# Mutating a minibinder against a sigma-70 family sigma factor

The target was a sigma-70 family RNA polymerase sigma factor from Nocardioidaceae.

Target sequence: MTTSDDRVGALFATHAARLFAYARRYGPPELAEDLVSDAFVVAVRRHGDLPDDTGEAYAWLVGTVRKIAANQRRRDASYDRYWREAVRTYWCAGTSESPELVIAERDACLSALANLSESDRDLLLLVAWDGLTPEQAGAALGISRHTLAVRLHRARQRLTLHLVPAPAAGAATASE

Starting binder sequence: MFREFLREYEGMSDEEREELFEEFVEFFKENGYGDLSEDQIRSLFELFKKRPKSRAAIFFFYILYII

The predicted pose of the binder on its target:
């Protein structure tokens, strides 16, 4: 018979590192550690609300971090700094390409993502980097699957417009 | 997850990457271009083809096609 402490302990062992990496979008390492710790405290208190599926449980934890962060830092002006730092950390892992090329491409990615709204950027990163399915991302954001699909579609289109260098796009035909 | 896709993509042969890229082009032809013009799609096509190992290009390909 598994107790609530055993289940939450297993989720911690499985997901704490992922959740910490996600939480870094809200602040420095110390704040991210606090957010993760607080989310697991909530998980202990509300263990009956945890989904049985481990992926859905991770989405639940992400949503919990978001709620805690929103209550503590509702209009945090530092958000821009921290999501950029999280991208830099994520981007630098895993390749042995020359440092100059890695930096230039990282900066291109940062520039493209910076042109999205905060909500569109959060959505793209949840699905692309945090590995949530659209259903899980919707649960974490507190929105319907349909609303998520619409927003994801629009975010992808907007990102594409910022990636295409100086095109003679149809929108520019009226420049004469 | 992008890191998993990136590892998989970097392990592909040049031929496998070209096939994936052709699937991307076919996807846009079949599903329409949304708000993008054909010129913009062609520019993305050239970006991906010119720099098939660029992490930035791979990331944006992942965003546009895989997710």
């Amino acid at each position: 018979m598994t107790t609530s402490d055993d289940r939450v302990g297993a989720l911690f062992a499985t997901h704490a590192a992922r959740l910490f990496a996600y939480a870094r979008r809200y602040g420095p390492p110390e704040l991210a550690e606090d957010l993760v710790s607080d989310a697991f405290v909530v998980a202990v208190r509300r263990h009956g609300d945890l989904p049985d599926d481990t992926g859905e449980a991770y989405a639940w934890l992400v949503g919990t971090v978001r709620k805690i962060a929103a209550n503590q830092r509702r209009r945090d002006a530092s958000y821009d700094r921290y999501w950029r730092e999280a991208v830099r950390t994520y981007w630098c892992a895993g390749t042995s390409e020359s440092p100059e090329l890695v930096i230039a491409e990282r900066d291109a990615c940062l520039s493209a993502l910076a042109n999205l709204s905060e909500s569109d950027r959060d959505l793209l990163l949840l699905v692309a980097w945090d590995g949530l399915t659209p259903e899980q991302a919707g649960a974490a954001l507190g929105i319907s699957r349909h609303t998520l699909a619409v927003r994801l579609h629009r975010a992808r289109q907007r990102l594409t417009l910022h990636l295409v260098p100086a095109p003679a796009a149809g929108a520019a035909t009226a420049s004469e | 997850m992008f890191r998993e896709f990136l590892r998989e993509y970097e392990g592909m042969s040049d031929e496998e990457r070209e096939e994936l890229f052709e699937e991307f082009v076919e996807f846009f032809k079949e599903n329409g271009y949304g708000d993008l013009s054909e010129d913009q799609i062609r520019s993305l096509f050239e970006l991906f083809k010119k720099r098939p190992k660029s992490r930035a290009a791979i990331f944006f390909f992942y965003i546009l096609y895989i997710i």

All structures and binding outcomes described here were computed, and none was measured in an experiment.

Candidate 1. When Phe2→Val was put into the starting binder, predicted affinity for the target fell. Phe2, in the binder's first helix, had rested against target Tyr90 and Trp129 and shared a backbone hydrogen bond with target Ala128. The mutant could not be placed reliably on the target. Valine probably lacked the reach and flat surface that let phenylalanine cover those aromatic rings. The starting design remained the current lead.

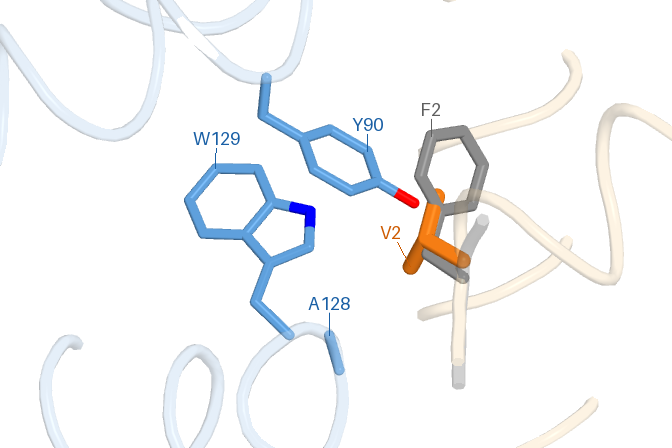
Binder Phe2→Val beside target Tyr90, Ala128 and Trp129, with the old side chain in gray, the new one in orange and target residues in blue. Only one of the repeated predictions is pictured each time, with dashes for its possible hydrogen bonds; the description keeps to bonds found in a majority of the models.

Candidate 2. For Ala56→Pro + Ala57→Leu, the predicted change in binding was an increase. Both positions lay at the start of the binder's fourth helix. Ala56 had touched target Trp91 and Glu105, whereas proline met Trp91, Arg106 and Cys109. Ala57 had no steady partner, but leucine reached target Glu105. Elsewhere, binder Tyr33, Gln40 and Arg51 gained contacts with target Arg156, Pro167 and Glu105, respectively, while binder Arg3 left target Tyr90 and binder Leu44 left target Thr160. Proline is often comfortable in a helix's first turn, and both mutations added nonpolar surface, so either or both may have helped. The pair was carried forward in the current lead.

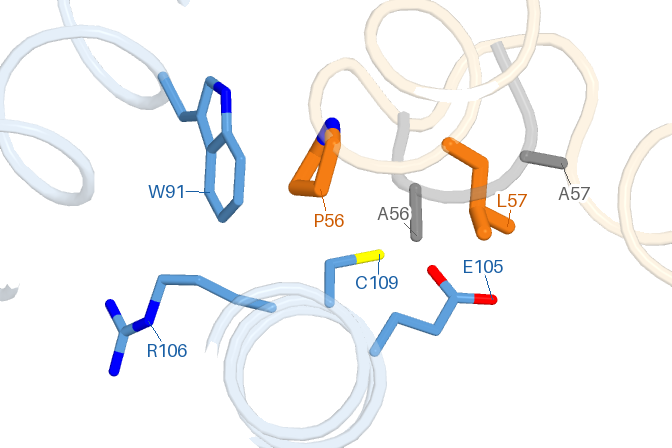
Binder Ala56→Pro + Ala57→Leu with target Trp91, Glu105, Arg106 and Cys109.

Candidate 3. Carrying Leu57→Ala + Tyr62→Trp, the binder was predicted to interact far more weakly than the current lead. In the fourth helix, Leu57 had lain against target Glu105 and Tyr62 against target Ala128. No dependable binding geometry emerged for the mutant. Restoring alanine may have removed useful packing, and the larger tryptophan ring may have crowded the target's helix, but the two effects could not be separated. Neither mutation was kept.

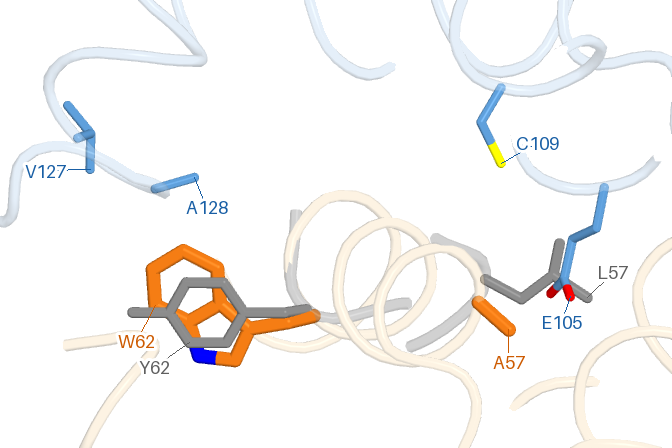
Binder Leu57→Ala + Tyr62→Trp with target Glu105, Cys109, Val127 and Ala128.

Candidate 4. When Leu47→Gly was introduced, computed affinity dropped, and the current lead stayed in place. Leu47, in the binder's third helix, had only grazed target Leu163, and the mutant's position on the target was uncertain. So faint a contact hardly explained the loss. Glycine removes hydrophobic bulk and tends to destabilize helices, so the damage may have been to the binder's own fold.

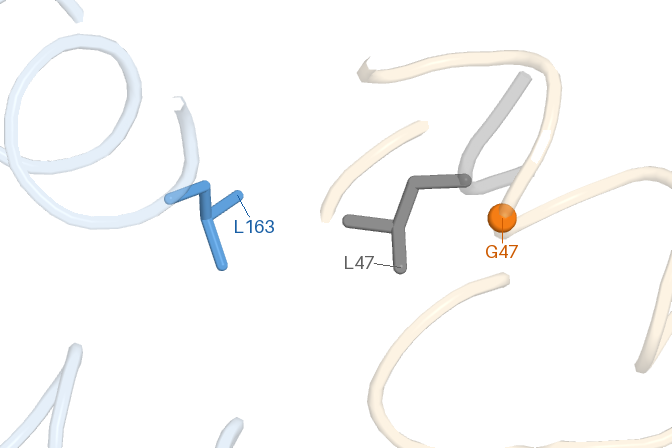
Binder Leu47→Gly near target Leu163, with the variant superimposed on the earlier design's pose.

Candidate 5. For Ser54→Gly, the modelled effect on binding was a large decrease. Ser54 sat in the binder loop leading into the fourth helix and hydrogen-bonded to target Glu105. Glycine has no hydroxyl to offer a carboxylate, and it also makes a loop more flexible. Either effect could have contributed, although the predicted complex was too uncertain to show which. Serine was retained.

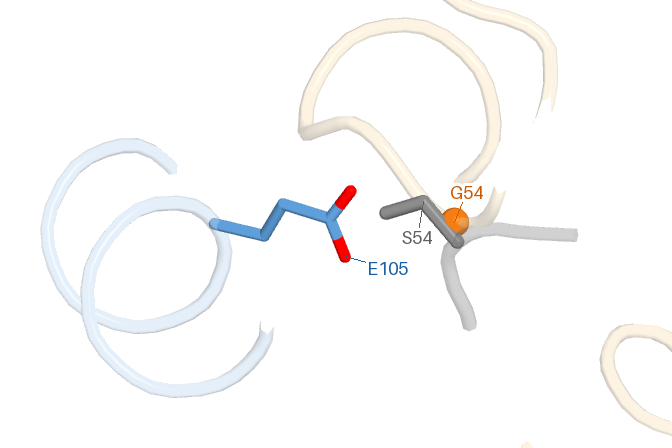
Binder Ser54→Gly beside target Glu105.

Candidate 6. With Phe59→Leu, the binder's predicted interaction was much weaker than that of the current lead. Phe59 had projected from the fourth helix into a hydrophobic patch formed by target Trp91, Leu125, Ala128 and Trp129. The leucine version found no convincing placement and was dropped. Since leucine is also nonpolar, the result suggested that this patch called for the size and shape of the aromatic ring as well as its hydrophobicity.

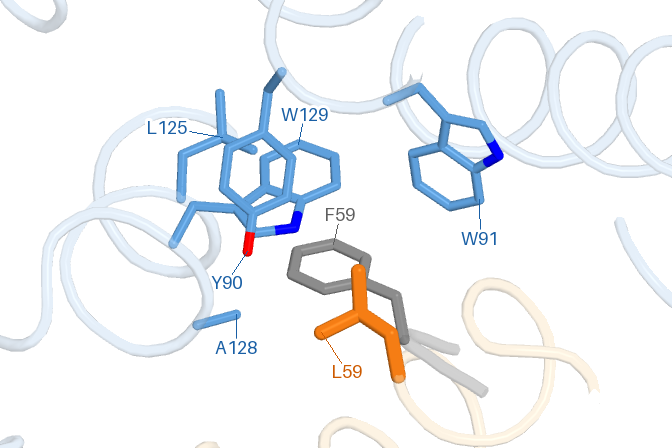
Binder Phe59→Leu among target Tyr90, Trp91, Leu125, Ala128 and Trp129.

Candidate 7. When Leu36→Arg + Phe60→Gln went into the binder, expected affinity fell sharply. Leu36, in a binder loop, had touched target Thr160 and Leu161. Phe60, in the fourth helix, had nestled among target Trp91, Cys109, Ala112, Leu113, Leu159 and Leu163. The mutant gave no trustworthy complex and was set aside. Charged and polar groups are costly to pull out of water against nonpolar surfaces, which plausibly explained the loss, though neither mutation could be blamed individually.

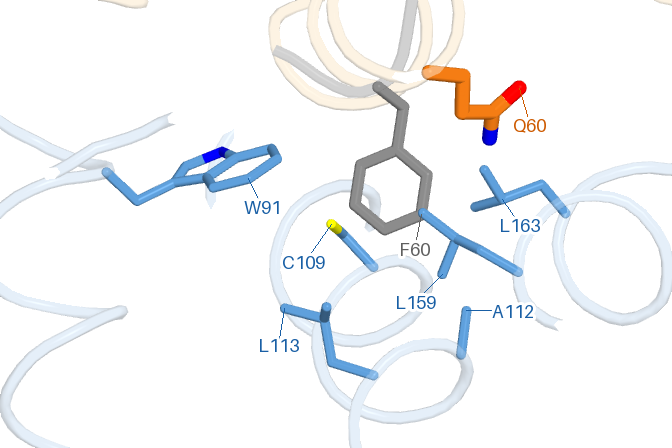
Binder Phe60→Gln among target Trp91, Cys109, Ala112, Leu113, Leu159 and Leu163.

Candidate 8. For Gln40→Val, the prediction was essentially no change in binding. Gln40, in the binder's third helix, had leaned on target Val164 and Pro167, while the shorter valine merely brushed target Thr160. Giving up the glutamine contacts at no evident cost suggested that they contributed little. The current lead kept Gln40.

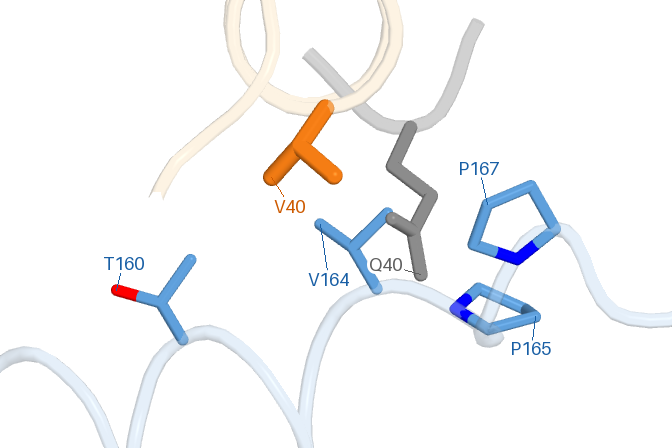
Binder Gln40→Val with target Thr160, Val164, Pro165 and Pro167.

Candidate 9. Bearing Leu64→Gln, the binder formed a far weaker modelled interaction than the current lead did. Leu64, late in the fourth helix, had laid its side chain against target Arg156 while its backbone hydrogen-bonded to the same residue. The mutant's binding mode was unresolved. Glutamine could in principle make the same backbone bond, so the likelier loss was leucine's nonpolar packing, whether against the target or within the binder. Leucine stayed.

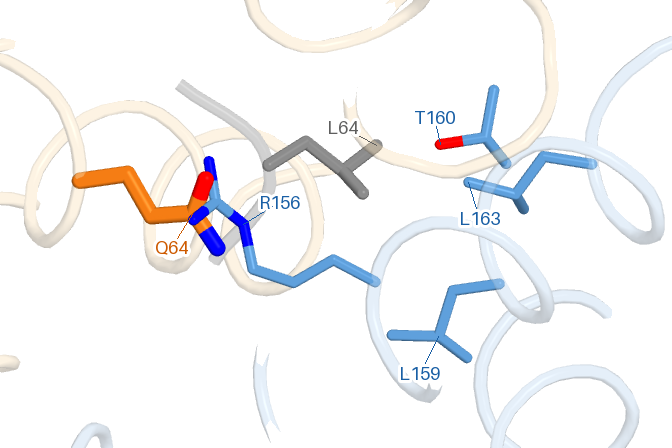
Binder Leu64→Gln, overlaid on the earlier design's pose, with target Arg156, Leu159, Thr160 and Leu163.

Candidate 10. When Arg55→Glu was made, predicted affinity declined. Arg55, in the binder loop just before the fourth helix, had donated a hydrogen bond to the backbone of target Ala93. A glutamate carboxylate cannot donate that bond, and its charge may have been unwelcome near target Glu105. Without a reliable structure for the mutant, both explanations remained tentative. The mutation was not kept.

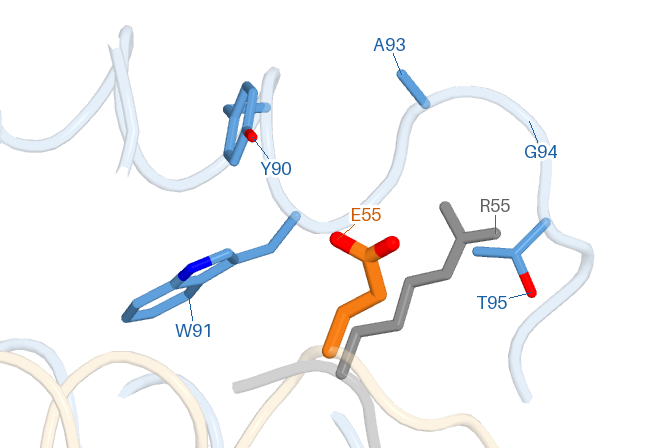
Binder Arg55→Glu, overlaid on the earlier design's pose, with target Tyr90, Trp91, Ala93, Gly94 and Thr95.

Candidate 11. For Leu44→Ile, the computed change in binding was a steep decrease. Leu44, in the binder's third helix, had sat against target Leu163 and Val164, and the isoleucine version could not be positioned with any certainty. The two side chains match in size, but isoleucine branches closer to the backbone. That difference in shape may have disturbed either the helix or its fit against the target. The current lead was unchanged.

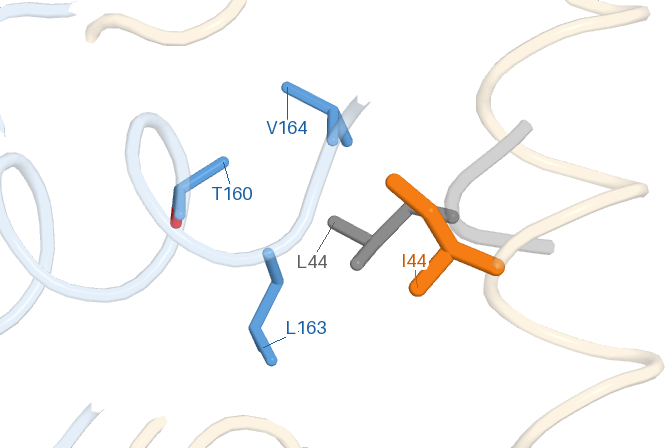
Binder Leu44→Ile, superimposed on the earlier design's pose, with target Thr160, Leu163 and Val164.

Candidate 12. Carrying Arg55→Ser, the binder was expected to hold the target much more weakly than the current lead. Serine was probably too short to reproduce arginine's hydrogen bond to the backbone of target Ala93, and no clear bound arrangement emerged. Neutral serine suffered a larger loss than glutamate had, so charge repulsion could not be the whole explanation at this position. Both results fitted a preference for arginine's long, hydrogen-bond-donating side chain, which was retained.

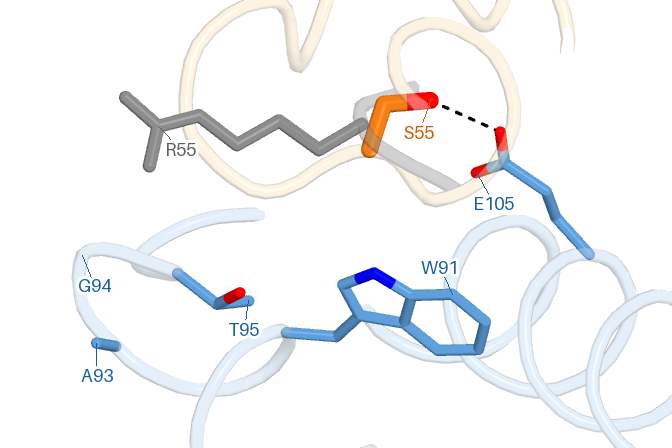
Binder Arg55→Ser with target Trp91, Ala93, Gly94, Thr95 and Glu105.

Candidate 13. When Leu44→Tyr was placed in the binder, modelled affinity went down. Leucine's contacts with target Leu163 and Val164 gave way to an ill-defined complex, and the mutation was discarded. The bulky tyrosine cost less than isoleucine had, so size alone did not account for the pattern. The position seemed to prefer leucine's particular shape, perhaps tolerating extra bulk better than branching near the backbone.

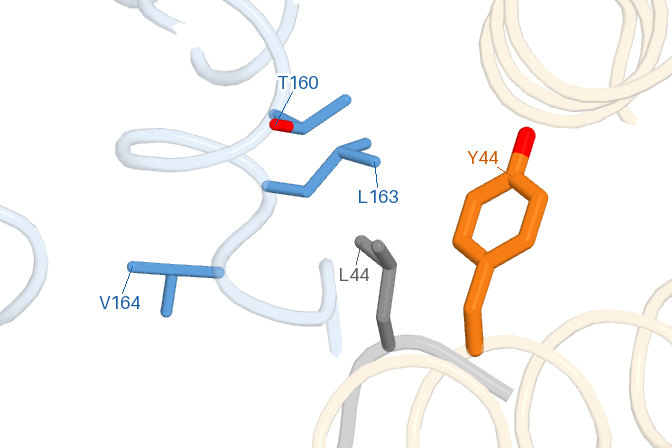
Binder Leu44→Tyr with target Thr160, Leu163 and Val164.

Candidate 14. For Phe60→Met, the predicted effect was a gain in binding. From the fourth helix, methionine kept phenylalanine's contacts with target Trp91, Cys109, Leu113, Leu159 and Leu163, giving up only Ala112. Binder Pro56 also came to rest against target Glu105. A flexible nonpolar chain may have fitted this pocket better than a rigid ring and let the helix settle. Glutamine, similar in length but polar, had fared badly here, although alongside a second mutation. This candidate became the current lead.

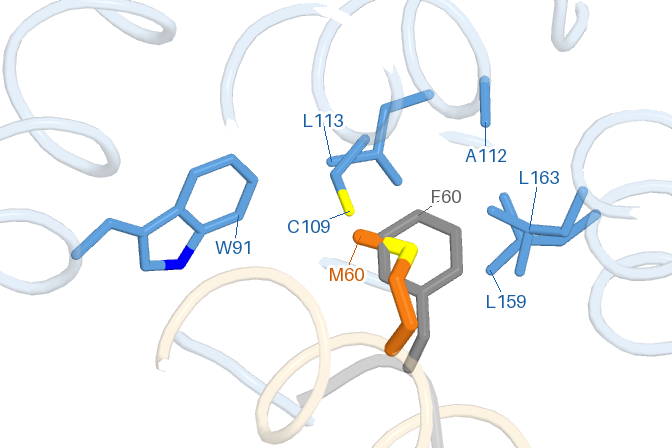
Binder Phe60→Met among target Trp91, Cys109, Ala112, Leu113, Leu159 and Leu163.

Candidate 15. With Arg51→Gly, the binder formed a far stronger predicted interaction than the current lead. Arg51, in the loop between the binder's third and fourth helices, had made salt bridges with target Glu97 and Glu105 and touched target Leu101. Glycine had no lasting contact, and the binder shifted on the target. Binder Met1 gained a backbone hydrogen bond with target Gly131 and packing against Pro134, and binder Phe27 reached target Leu163. Meanwhile, binder Phe2 lost its backbone bond to target Ala128, and binder Leu36 and Gln40 parted from target Thr160 and Val164, respectively. The local contacts did not explain the gain. Glycine's small size or backbone freedom may have permitted a better overall fit that outweighed the lost salt bridges. The mutation joined the current lead.

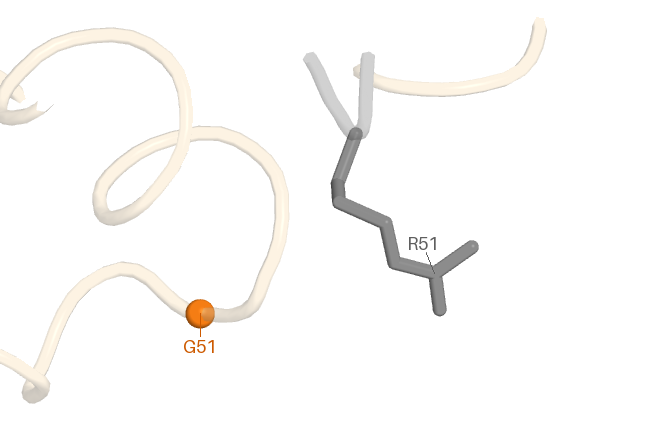
Binder Arg51→Gly, with the earlier binder overlaid on the variant's pose and no target residue near enough to be drawn.

Candidate 16. When Ile63→Val + Ile67→Val were put into the binder, predicted affinity held about level. In the fourth helix, Val63 kept isoleucine's contacts with target Leu124 and Leu159 and its backbone hydrogen bond to Arg156, but lost Ala128. At the binder's C-terminus, Ile67 had touched target Val127 and bonded through its backbone to Arg156, whereas Val67 met target Ala128 and Leu152. Binder Met1, Tyr33 and Asp35 also lost their respective contacts with target Pro134, Ala169 and Thr173. This region apparently accommodated slightly smaller nonpolar side chains, at least as a pair. The mutations were not carried forward.

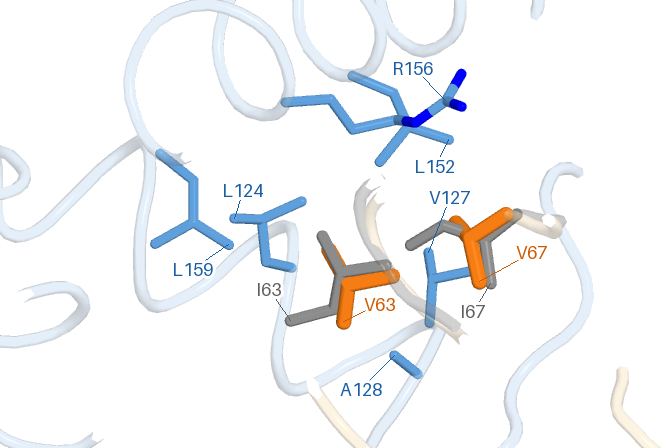
Binder Ile63→Val + Ile67→Val with target Leu124, Val127, Ala128, Leu152, Arg156 and Leu159.

The best design overall was candidate 15, which carried Arg51→Gly + Ala56→Pro + Ala57→Leu + Phe60→Met. It was predicted to bind far better than the starting design, and its interface was modelled with confidence.

Final binder sequence: MFREFLREYEGMSDEEREELFEEFVEFFKENGYGDLSEDQIRSLFELFKKGPKSRPLIFMFYILYII

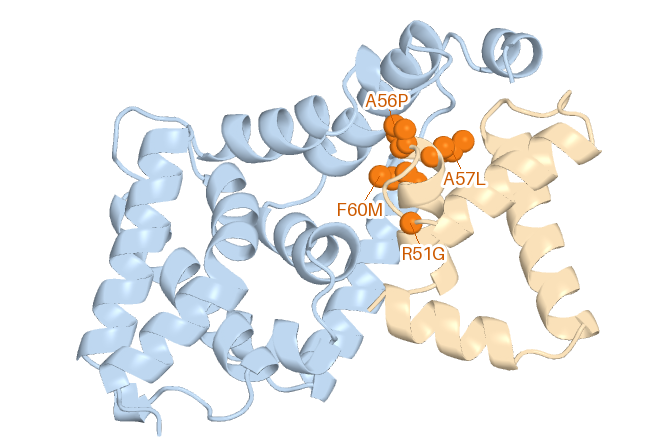
The whole final complex, with the target in pale blue, the binder in pale orange and the side chains that differ from the start as orange spheres.

Taken together, the predictions favored a binder whose fourth helix presented a well-shaped nonpolar face. That meant an aromatic Phe59 against target Trp91, Leu125, Ala128 and Trp129, and a flexible, hydrophobic Met60 against target Cys109, Leu113, Leu159 and Leu163. Binder Pro56 and Leu57, favored as a pair, seated the start of the helix near target Glu105. At the other end, binder Ile63, Leu64 and Ile67 supplied aliphatic packing and backbone hydrogen bonds to target Arg156. Valine was tolerated at binder positions 63 and 67 together, and separately at 40.

In the binder loop before that helix, the predictions favored glycine at 51, serine at 54 and arginine at 55, the last forming a salt bridge with target Glu105 in the final complex. They also favored binder Phe2, Leu44 and Leu47, although these, like Ser54, were tested before the binder shifted and lay outside the final interface. The changes to avoid, by these predictions, were shrinking the binder's aromatic residues at 2 and 59, placing glycine at 47 or 54, reshaping Leu44, replacing Arg55 with a short or acidic residue, and introducing a polar side chain at 64 or, less certainly, at 60.